A glutamate sits on a helix of the small ribosomal subunit protein uS8, with a beta strand running nearby. That helix, that strand and the loops beside them make up our target site, and we are going to compare variants of a nanobody against it. Every structure here, and every rise, fall or lack of change in binding, is a computed estimate rather than a measurement.

Here is the target: MFITDPISDMIVRIKNANQRKFKTVLIPYSNKKAKILEILLNEGYISSFVTKGEGKDKTLEVALKYKGNQSAIIDFKRISKPGLRVYAAANNLSSVLSGYGTVIISTSKGVMTEKQARKENVGGEVLAYIW

And here is the starting nanobody: ELQLVESGGGLVQAGGSLTVSCAASGFTFSDYAMGWSRQAPGKERELVAGIGLIGITYYADTVKGRFTISRDNAKNTLYLQMNSLKPEDTAMYYCARQRPIGKWSLESYDYWGQGTQVTVSG

Computed backbone of the complex, before any changes:
Amino acid sequence: MFITDPISDMIVRIKNANQRKFKTVLIPYSNKKAKILEILLNEGYISSFVTKGEGKDKTLEVALKYKGNQSAIIDFKRISKPGLRVYAAANNLSSVLSGYGTVIISTSKGVMTEKQARKENVGGEVLAYIW
Amino acid sequence: ELQLVESGGGLVQAGGSLTVSCAASGFTFSDYAMGWSRQAPGKERELVAGIGLIGITYYADTVKGRFTISRDNAKNTLYLQMNSLKPEDTAMYYCARQRPIGKWSLESYDYWGQGTQVTVSG
């Protein structure tokens, strides 16, 4: 399998599973993906995730969250892409936000939310937006 | 081989402070959530604190505001700073490795150490 943007692949897998009302979705492992999933969990968009397998067969099993028939995730968008990177300075993070949802940012201090990035006074690459 | 070695336990007076640490080896430390549990004599083991891959923390209500969990991925070391200690904090404290999952619970542990004793007098 040739995956040119692993973060986009994860987003598509989650969105497709939500549309199908699946309880779980499998995602190929990476440390960056696990960090993003920890953010989604902490912000209430998924129920849980676990790491399964070892080596190159290692996967992330994500338990999707629903309230009735409605997914906890309304939309999940890839922002910065390999062909067009998007960055924001620390003082511009609030202007990127609509006031609803969560911006996921890769910074020199790690992968974090816009709220944490403002507290840490760091900017970075805007990976994705979820609401 | 996979090891979690706790240290830093001891006797301390009520109101005092103590830091326990856990040296990890035999696995990629940064890929795992980590936690501390404790067990007092005659009591069931309870989860005290947890820390995730990106530093998101959990604390039991009984220690919130007094205990601070932290990790140093470069040194493969987990820490628990315990302040304002009470006699009720007397217990064997265990370092634990957890798979990343959606809740902080003892069921998440897939390995733990032999523990370090903390005794709070007075």

Residues are numbered sequentially along each chain, with no antibody numbering scheme. Our glutamate is the target's Glu38, and at the start it hydrogen bonds to the backbone of the binder's Leu53 and Ile54, in the CDR2 loop. CDR1 meets the target's loops, and CDR3 lies against the strand. Each variant is made from, and compared with, the best design so far, which we'll call the parent sequence.

We begin with Tyr58Arg and Arg99Val together, and this variant scores above the start. Binder position 58 holds no lasting contact with either side chain. In CDR3, Arg99 only grazes the target's Thr51, whereas valine rests against Val50, a natural hydrophobic pairing. The binder's Leu53 also reaches target Phe49, while its Asp31 loses a hydrogen bond to target Asn31. Valine makes the visible new contact, but we can't separate the two mutations, and both are carried forward.

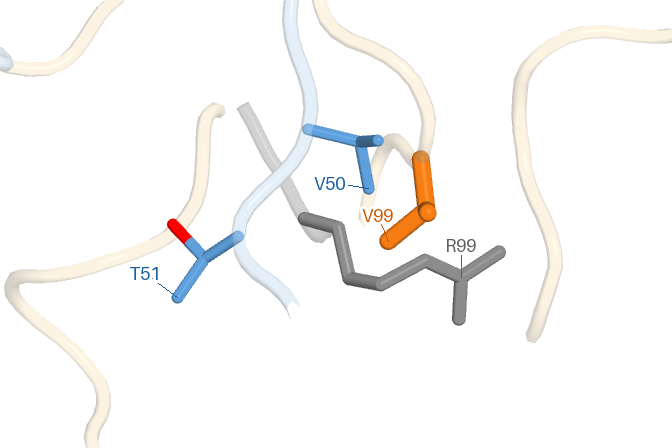
Arg99Val beside target Val50 and Thr51, with the old side chain in gray, the new one in orange and the target's residues in blue. Only one of the repeated predictions is pictured each time, with dashes for its possible hydrogen bonds; some don't hold up in repeat predictions, and the text doesn't count them.

Now take Asp31Asn, in CDR1. Predicted binding is far weaker. In the parent sequence, this aspartate lies against the target's Tyr29, hydrogen bonds to it and forms a salt bridge with Lys58. Asparagine keeps the shape but removes the charge, and the nanobody can no longer be placed reliably, which suggests that the charge matters in this arrangement.

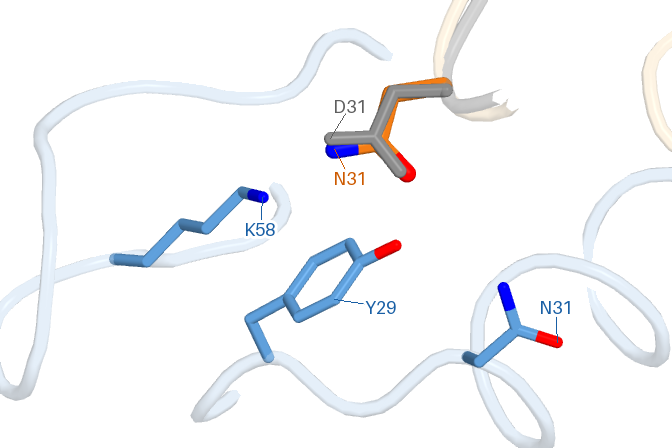
Asp31Asn, laid onto the parent's pose, with target Tyr29, Asn31 and Lys58.

In CDR2, Gly52Pro scores far below the parent sequence. The glycine only brushes the target's Glu38, yet with proline no convincing complex emerges. Proline adds bulk and restricts the backbone, so it may distort the stretch that offers hydrogen bonds to that glutamate.

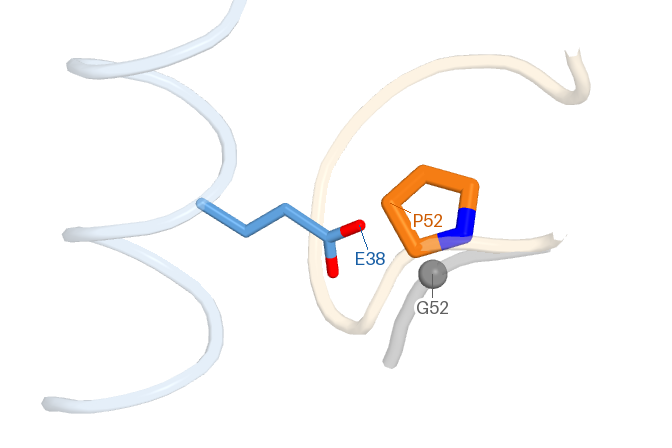
Gly52Pro, superimposed on the parent's pose, next to target Glu38.

One residue along, Leu53Asp is predicted to be severely damaging. Leucine nestles against the target's Ala34, Glu38 and Phe49 while its backbone bonds to Glu38. The aspartate variant has no dependable placement, plausibly because it gives up that packing and brings a negative charge up to a glutamate.

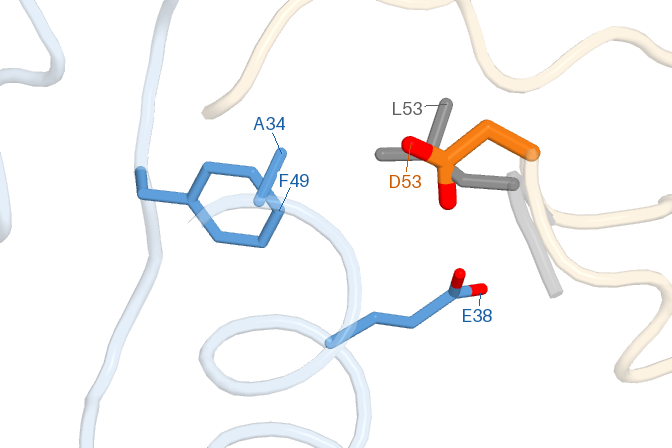
Leu53Asp, laid onto the parent's pose, among target Ala34, Glu38 and Phe49.

What about Asp31Arg together with Ile54Thr? Predicted binding is much weaker, and the binding geometry becomes uncertain. Arginine would put a positive charge where aspartate pairs with the target's Lys58. Threonine would offer less hydrophobic surface where isoleucine covers Lys35, Glu38 and Ile39 on the target helix. Either mutation, or both, could be responsible.

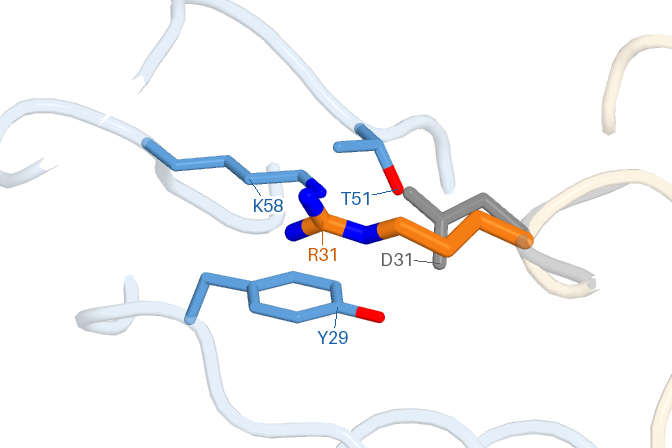
Asp31Arg, overlaid on the parent's pose, with target Tyr29, Thr51 and Lys58.

We return to CDR2 with Gly52Arg, which scores far below the parent sequence. Glycine's faint contact with target Glu38 gives way to a model with no settled pose. You might expect arginine to pair with that glutamate, but taken with the proline result, this suggests there is little room here for a side chain.

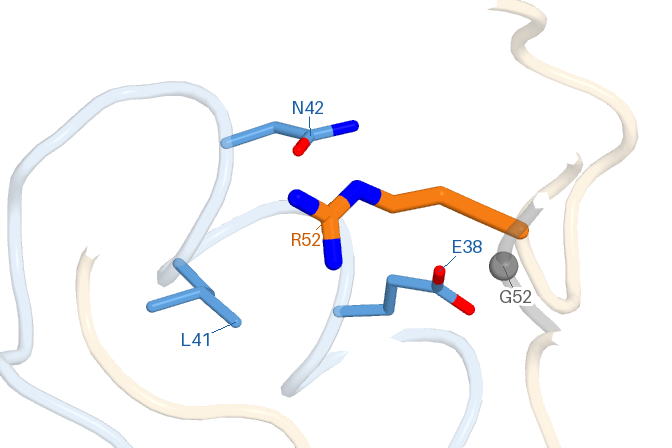
Gly52Arg with target Glu38, Leu41 and Asn42.

With Ile54Asn, predicted binding is far weaker. Isoleucine lies across the target's Ile39, Lys35 and Glu38, and remember that lysine and glutamate have hydrocarbon stems beneath their charged tips. A short, polar asparagine is probably a poor cover for that surface, and the variant cannot be positioned with confidence.

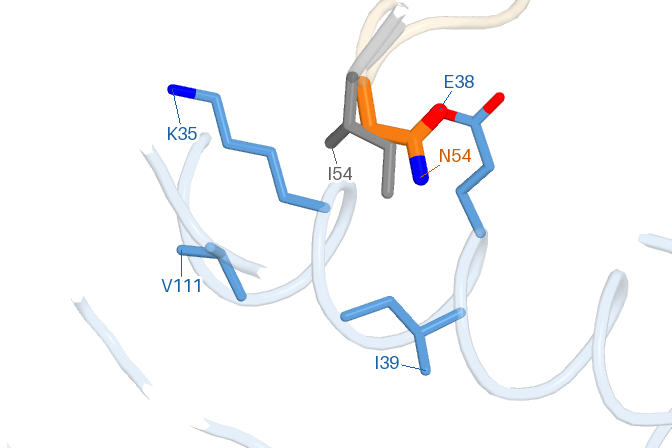
Ile54Asn, laid onto the parent's pose, with target Lys35, Glu38, Ile39 and Val111.

Back in CDR1, Asp31Ile is predicted to be highly damaging. An isoleucine side chain can supply neither the hydrogen bond to target Tyr29 nor the salt bridge to Lys58, and we get no trustworthy pose. This position appears to need polar chemistry.

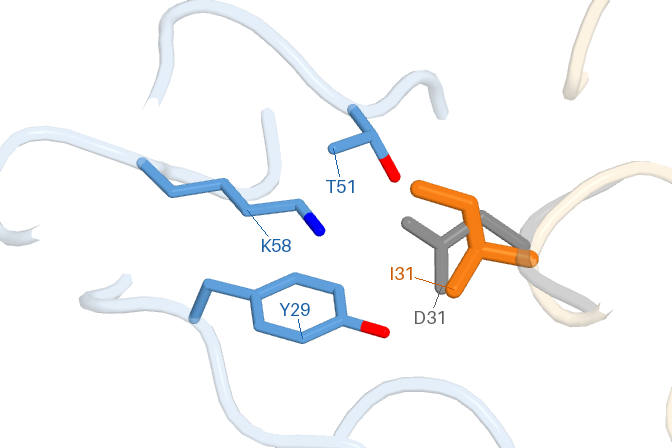
Asp31Ile, superimposed on the parent's pose, with target Tyr29, Thr51 and Lys58.

Next is Ile101Ser, in CDR3, and it scores far above the parent sequence. Isoleucine leans on the target's Phe49 and shares a backbone-to-backbone hydrogen bond with it. Serine instead bonds to the Phe49 backbone through its hydroxyl, and the nanobody shifts. The binder's Asp31 now touches and hydrogen bonds to target Asn31, giving up its Tyr29 bond and its Lys58 salt bridge, so that bridge is not essential in every pose. The binder's Leu53 trades Phe49 for Lys35. The gain may owe as much to this reseating as to the hydroxyl. Ser101 joins the parent sequence.

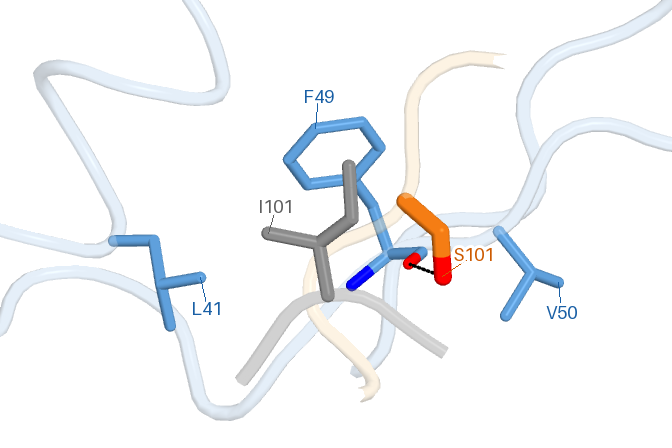
Ile101Ser with target Leu41, Phe49 and Val50.

Ile54Leu swaps one isomer for another, and predicted binding is much weaker. Isoleucine still sits on the target's Lys35, Glu38 and Ile39, whereas leucine yields no reliable complex. Both are hydrophobic and equal in size, so the helix seems to care where the side chain branches.

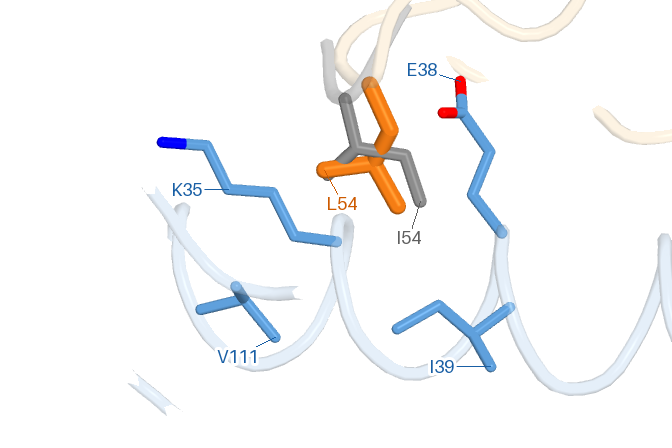
Ile54Leu with target Lys35, Glu38, Ile39 and Val111.

In CDR3 again, Pro100Tyr is predicted to be advantageous. Proline rests against the target's Tyr29 and Ala34, with its backbone hydrogen bonded to Thr51. With tyrosine the pose shifts, and the new side chain lies on Ser48 and Val50 and hydrogen bonds to Ser48. A broad ring with a polar tip plausibly suits that mixed strand surface.

In CDR1, the Ser30 backbone gains a bond to target Asn31, and Asp31 bonds to target Tyr29 through both backbone and side chain. In exchange, the binder loses the packing of Asp31 against Asn31 and of Val99 against Thr51, along with the Ser101 hydroxyl bond to Phe49. We carry Tyr100 forward.

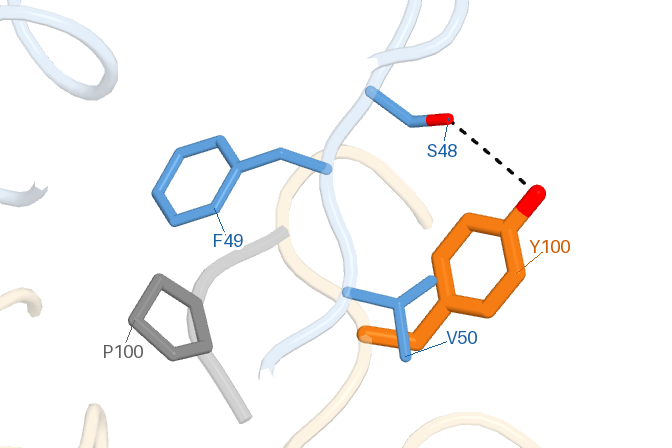
Pro100Tyr, with the old binder laid onto the new pose, beside target Ser48, Phe49 and Val50.

Combine Asp31Ser with Tyr100Met, and the variant scores below this new parent sequence. Serine keeps the hydrogen bonds to the target's Tyr29 and Asn31, but loses the Tyr29 packing and the Lys58 salt bridge, which aspartate makes again in this parent. Methionine keeps contact with target Val50 but lets go of Ser48, and the binder's Ser30 loses its bond too. Each mutation preserves only part of the old role, and we can't divide the cost between them.

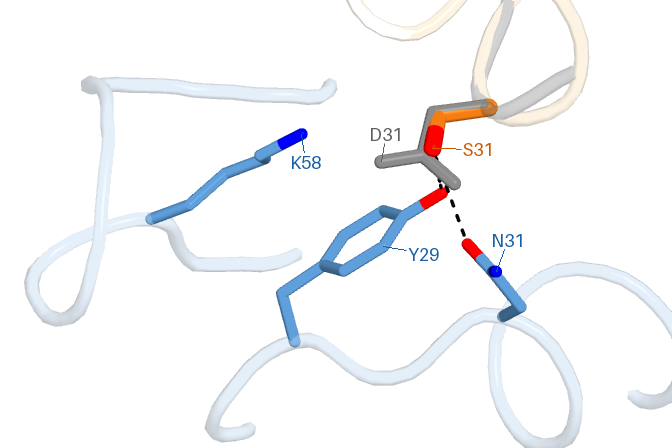
Asp31Ser with target Tyr29, Asn31 and Lys58.

For Gly102Asp, predicted binding is far weaker. This CDR3 glycine skims the target's Leu41, Ser47 and Ser48, while aspartate skims only Leu41. The binder's Ser101 regains its bond to the Phe49 backbone, but Tyr100 no longer packs against Ser48. A charged group beside leucine may be costly, and it may nudge the loop as well.

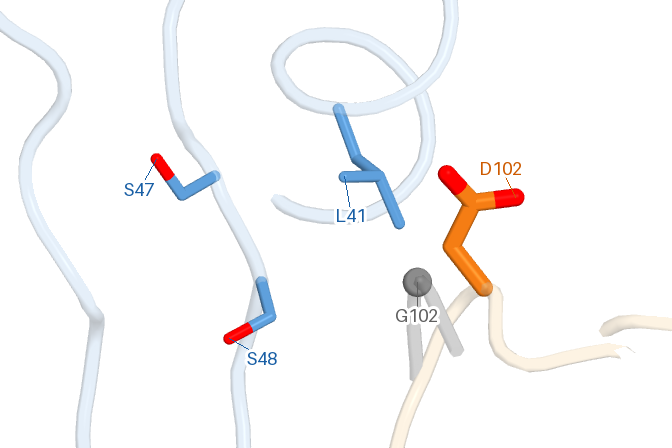
Gly102Asp with target Leu41, Ser47 and Ser48.

Over in CDR1, Tyr32Arg is predicted to be very damaging. Tyrosine rests on the target's Thr51, whereas arginine makes only glancing contact with Thr51 and Glu54 and forms no salt bridge. The binder's Ser30 and Asp31 also lose their backbone hydrogen bonds to the target, so the ring may help hold CDR1 in place.

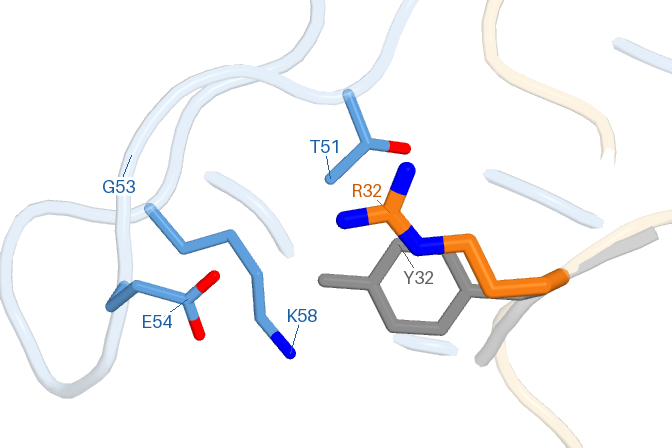
Tyr32Arg with target Thr51, Gly53, Glu54 and Lys58.

Pairing Tyr32Gln with Val99Ile gives a variant that scores far below the parent sequence. Glutamine finds no stable partner, and isoleucine loses valine's backbone-to-backbone bond with target Thr51, merely grazing the strand. The same CDR1 backbone bonds disappear, and the binder's Lys103 packs against target Ser48 in place of Tyr100. The CDR1 losses echo the arginine variant, though either mutation could contribute.

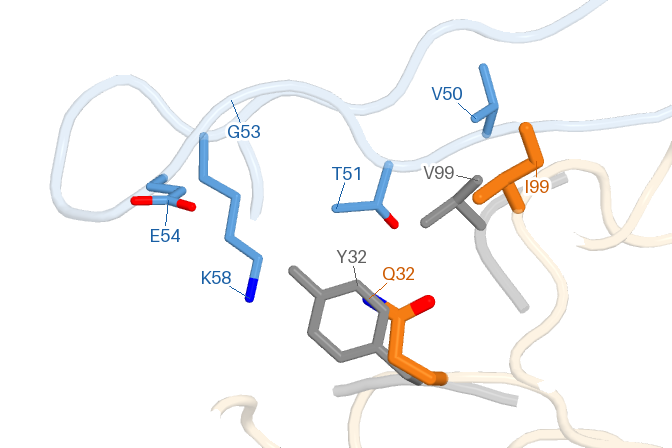
Val99Ile and Tyr32Gln with target Val50, Thr51, Gly53, Glu54 and Lys58.

And Val99Ala by itself? Predicted binding is much weaker. Alanine keeps the backbone bond to target Thr51, so the local contacts don't explain the drop. Further off, the binder's Asp31 loses its backbone bond to Tyr29, and Tyr100 its packing against Ser48. Perhaps valine's bulk supports the surrounding loops.

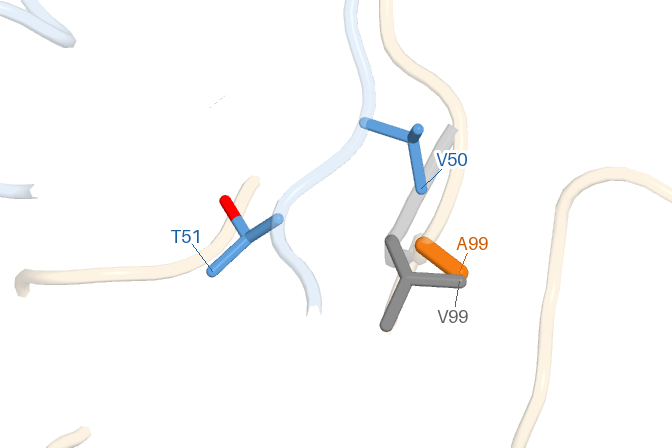
Val99Ala with target Val50 and Thr51.

Then there is Ser101Phe, which is predicted to be tolerated, scoring about level with the parent sequence. Both residues lie against the target's Phe49 and pair with it backbone to backbone, and the binder's Val99 picks up contact with Val50. So, at least in this pose, position 101 need be neither small nor polar. The earlier gain may have come from removing isoleucine's branch next to the backbone. We keep serine.

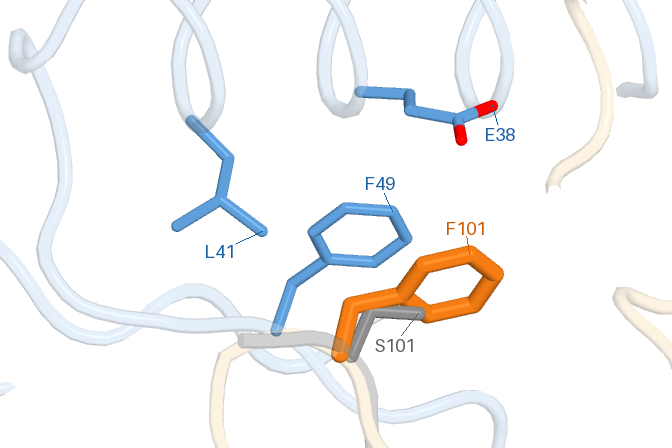
Ser101Phe with target Glu38, Leu41 and Phe49.

The best design of the series therefore carries Tyr58Arg, Arg99Val, Pro100Tyr and Ile101Ser. It scores far above the start, and its interface is modelled with confidence.

Here is its sequence: ELQLVESGGGLVQAGGSLTVSCAASGFTFSDYAMGWSRQAPGKERELVAGIGLIGITRYADTVKGRFTISRDNAKNTLYLQMNSLKPEDTAMYYCARQVYSGKWSLESYDYWGQGTQVTVSG

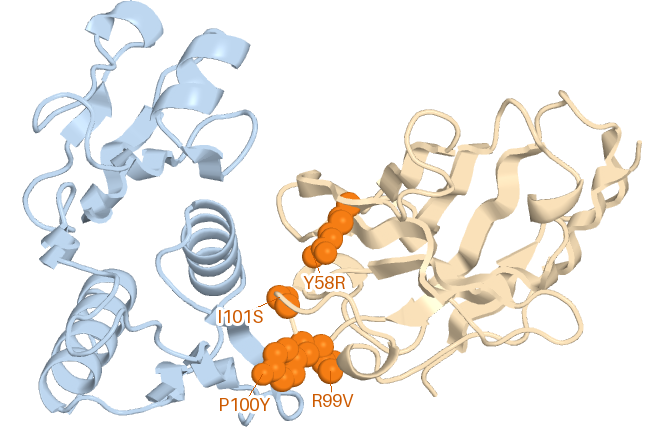
The whole final complex, with the target in pale blue, the binder in pale orange and the side chains that differ from the start as orange spheres.

So what does this target want from a binder? On the helix, the predictions favor hydrophobic Leu53 and Ile54 covering the target's Ala34, Lys35 and Ile39, with their backbone bonded to Glu38. The binder's Ile56 adds contact with Asn42, though no variant tests it. At the target's loops, they favor a short, acidic Asp31 that reaches Tyr29, Asn31 and Lys58, alongside an aromatic Tyr32 resting on the strand's Thr51.

Along that strand, they favor a CDR3 that pairs backbone to backbone, Val99 with Thr51 and residue 101 with Phe49, while Tyr100 lays its ring over Ser48 and Val50 and hydrogen bonds to Ser48. Serine and phenylalanine both serve at 101.

The predictions argue against proline or arginine at the binder's Gly52, a negative charge at 53 or 102, isoleucine at 101, and giving up the acid at 31 or the ring at 32. And be wary of mutations that look conservative: asparagine at 31, leucine at 54 and alanine at 99 each make predicted binding far weaker.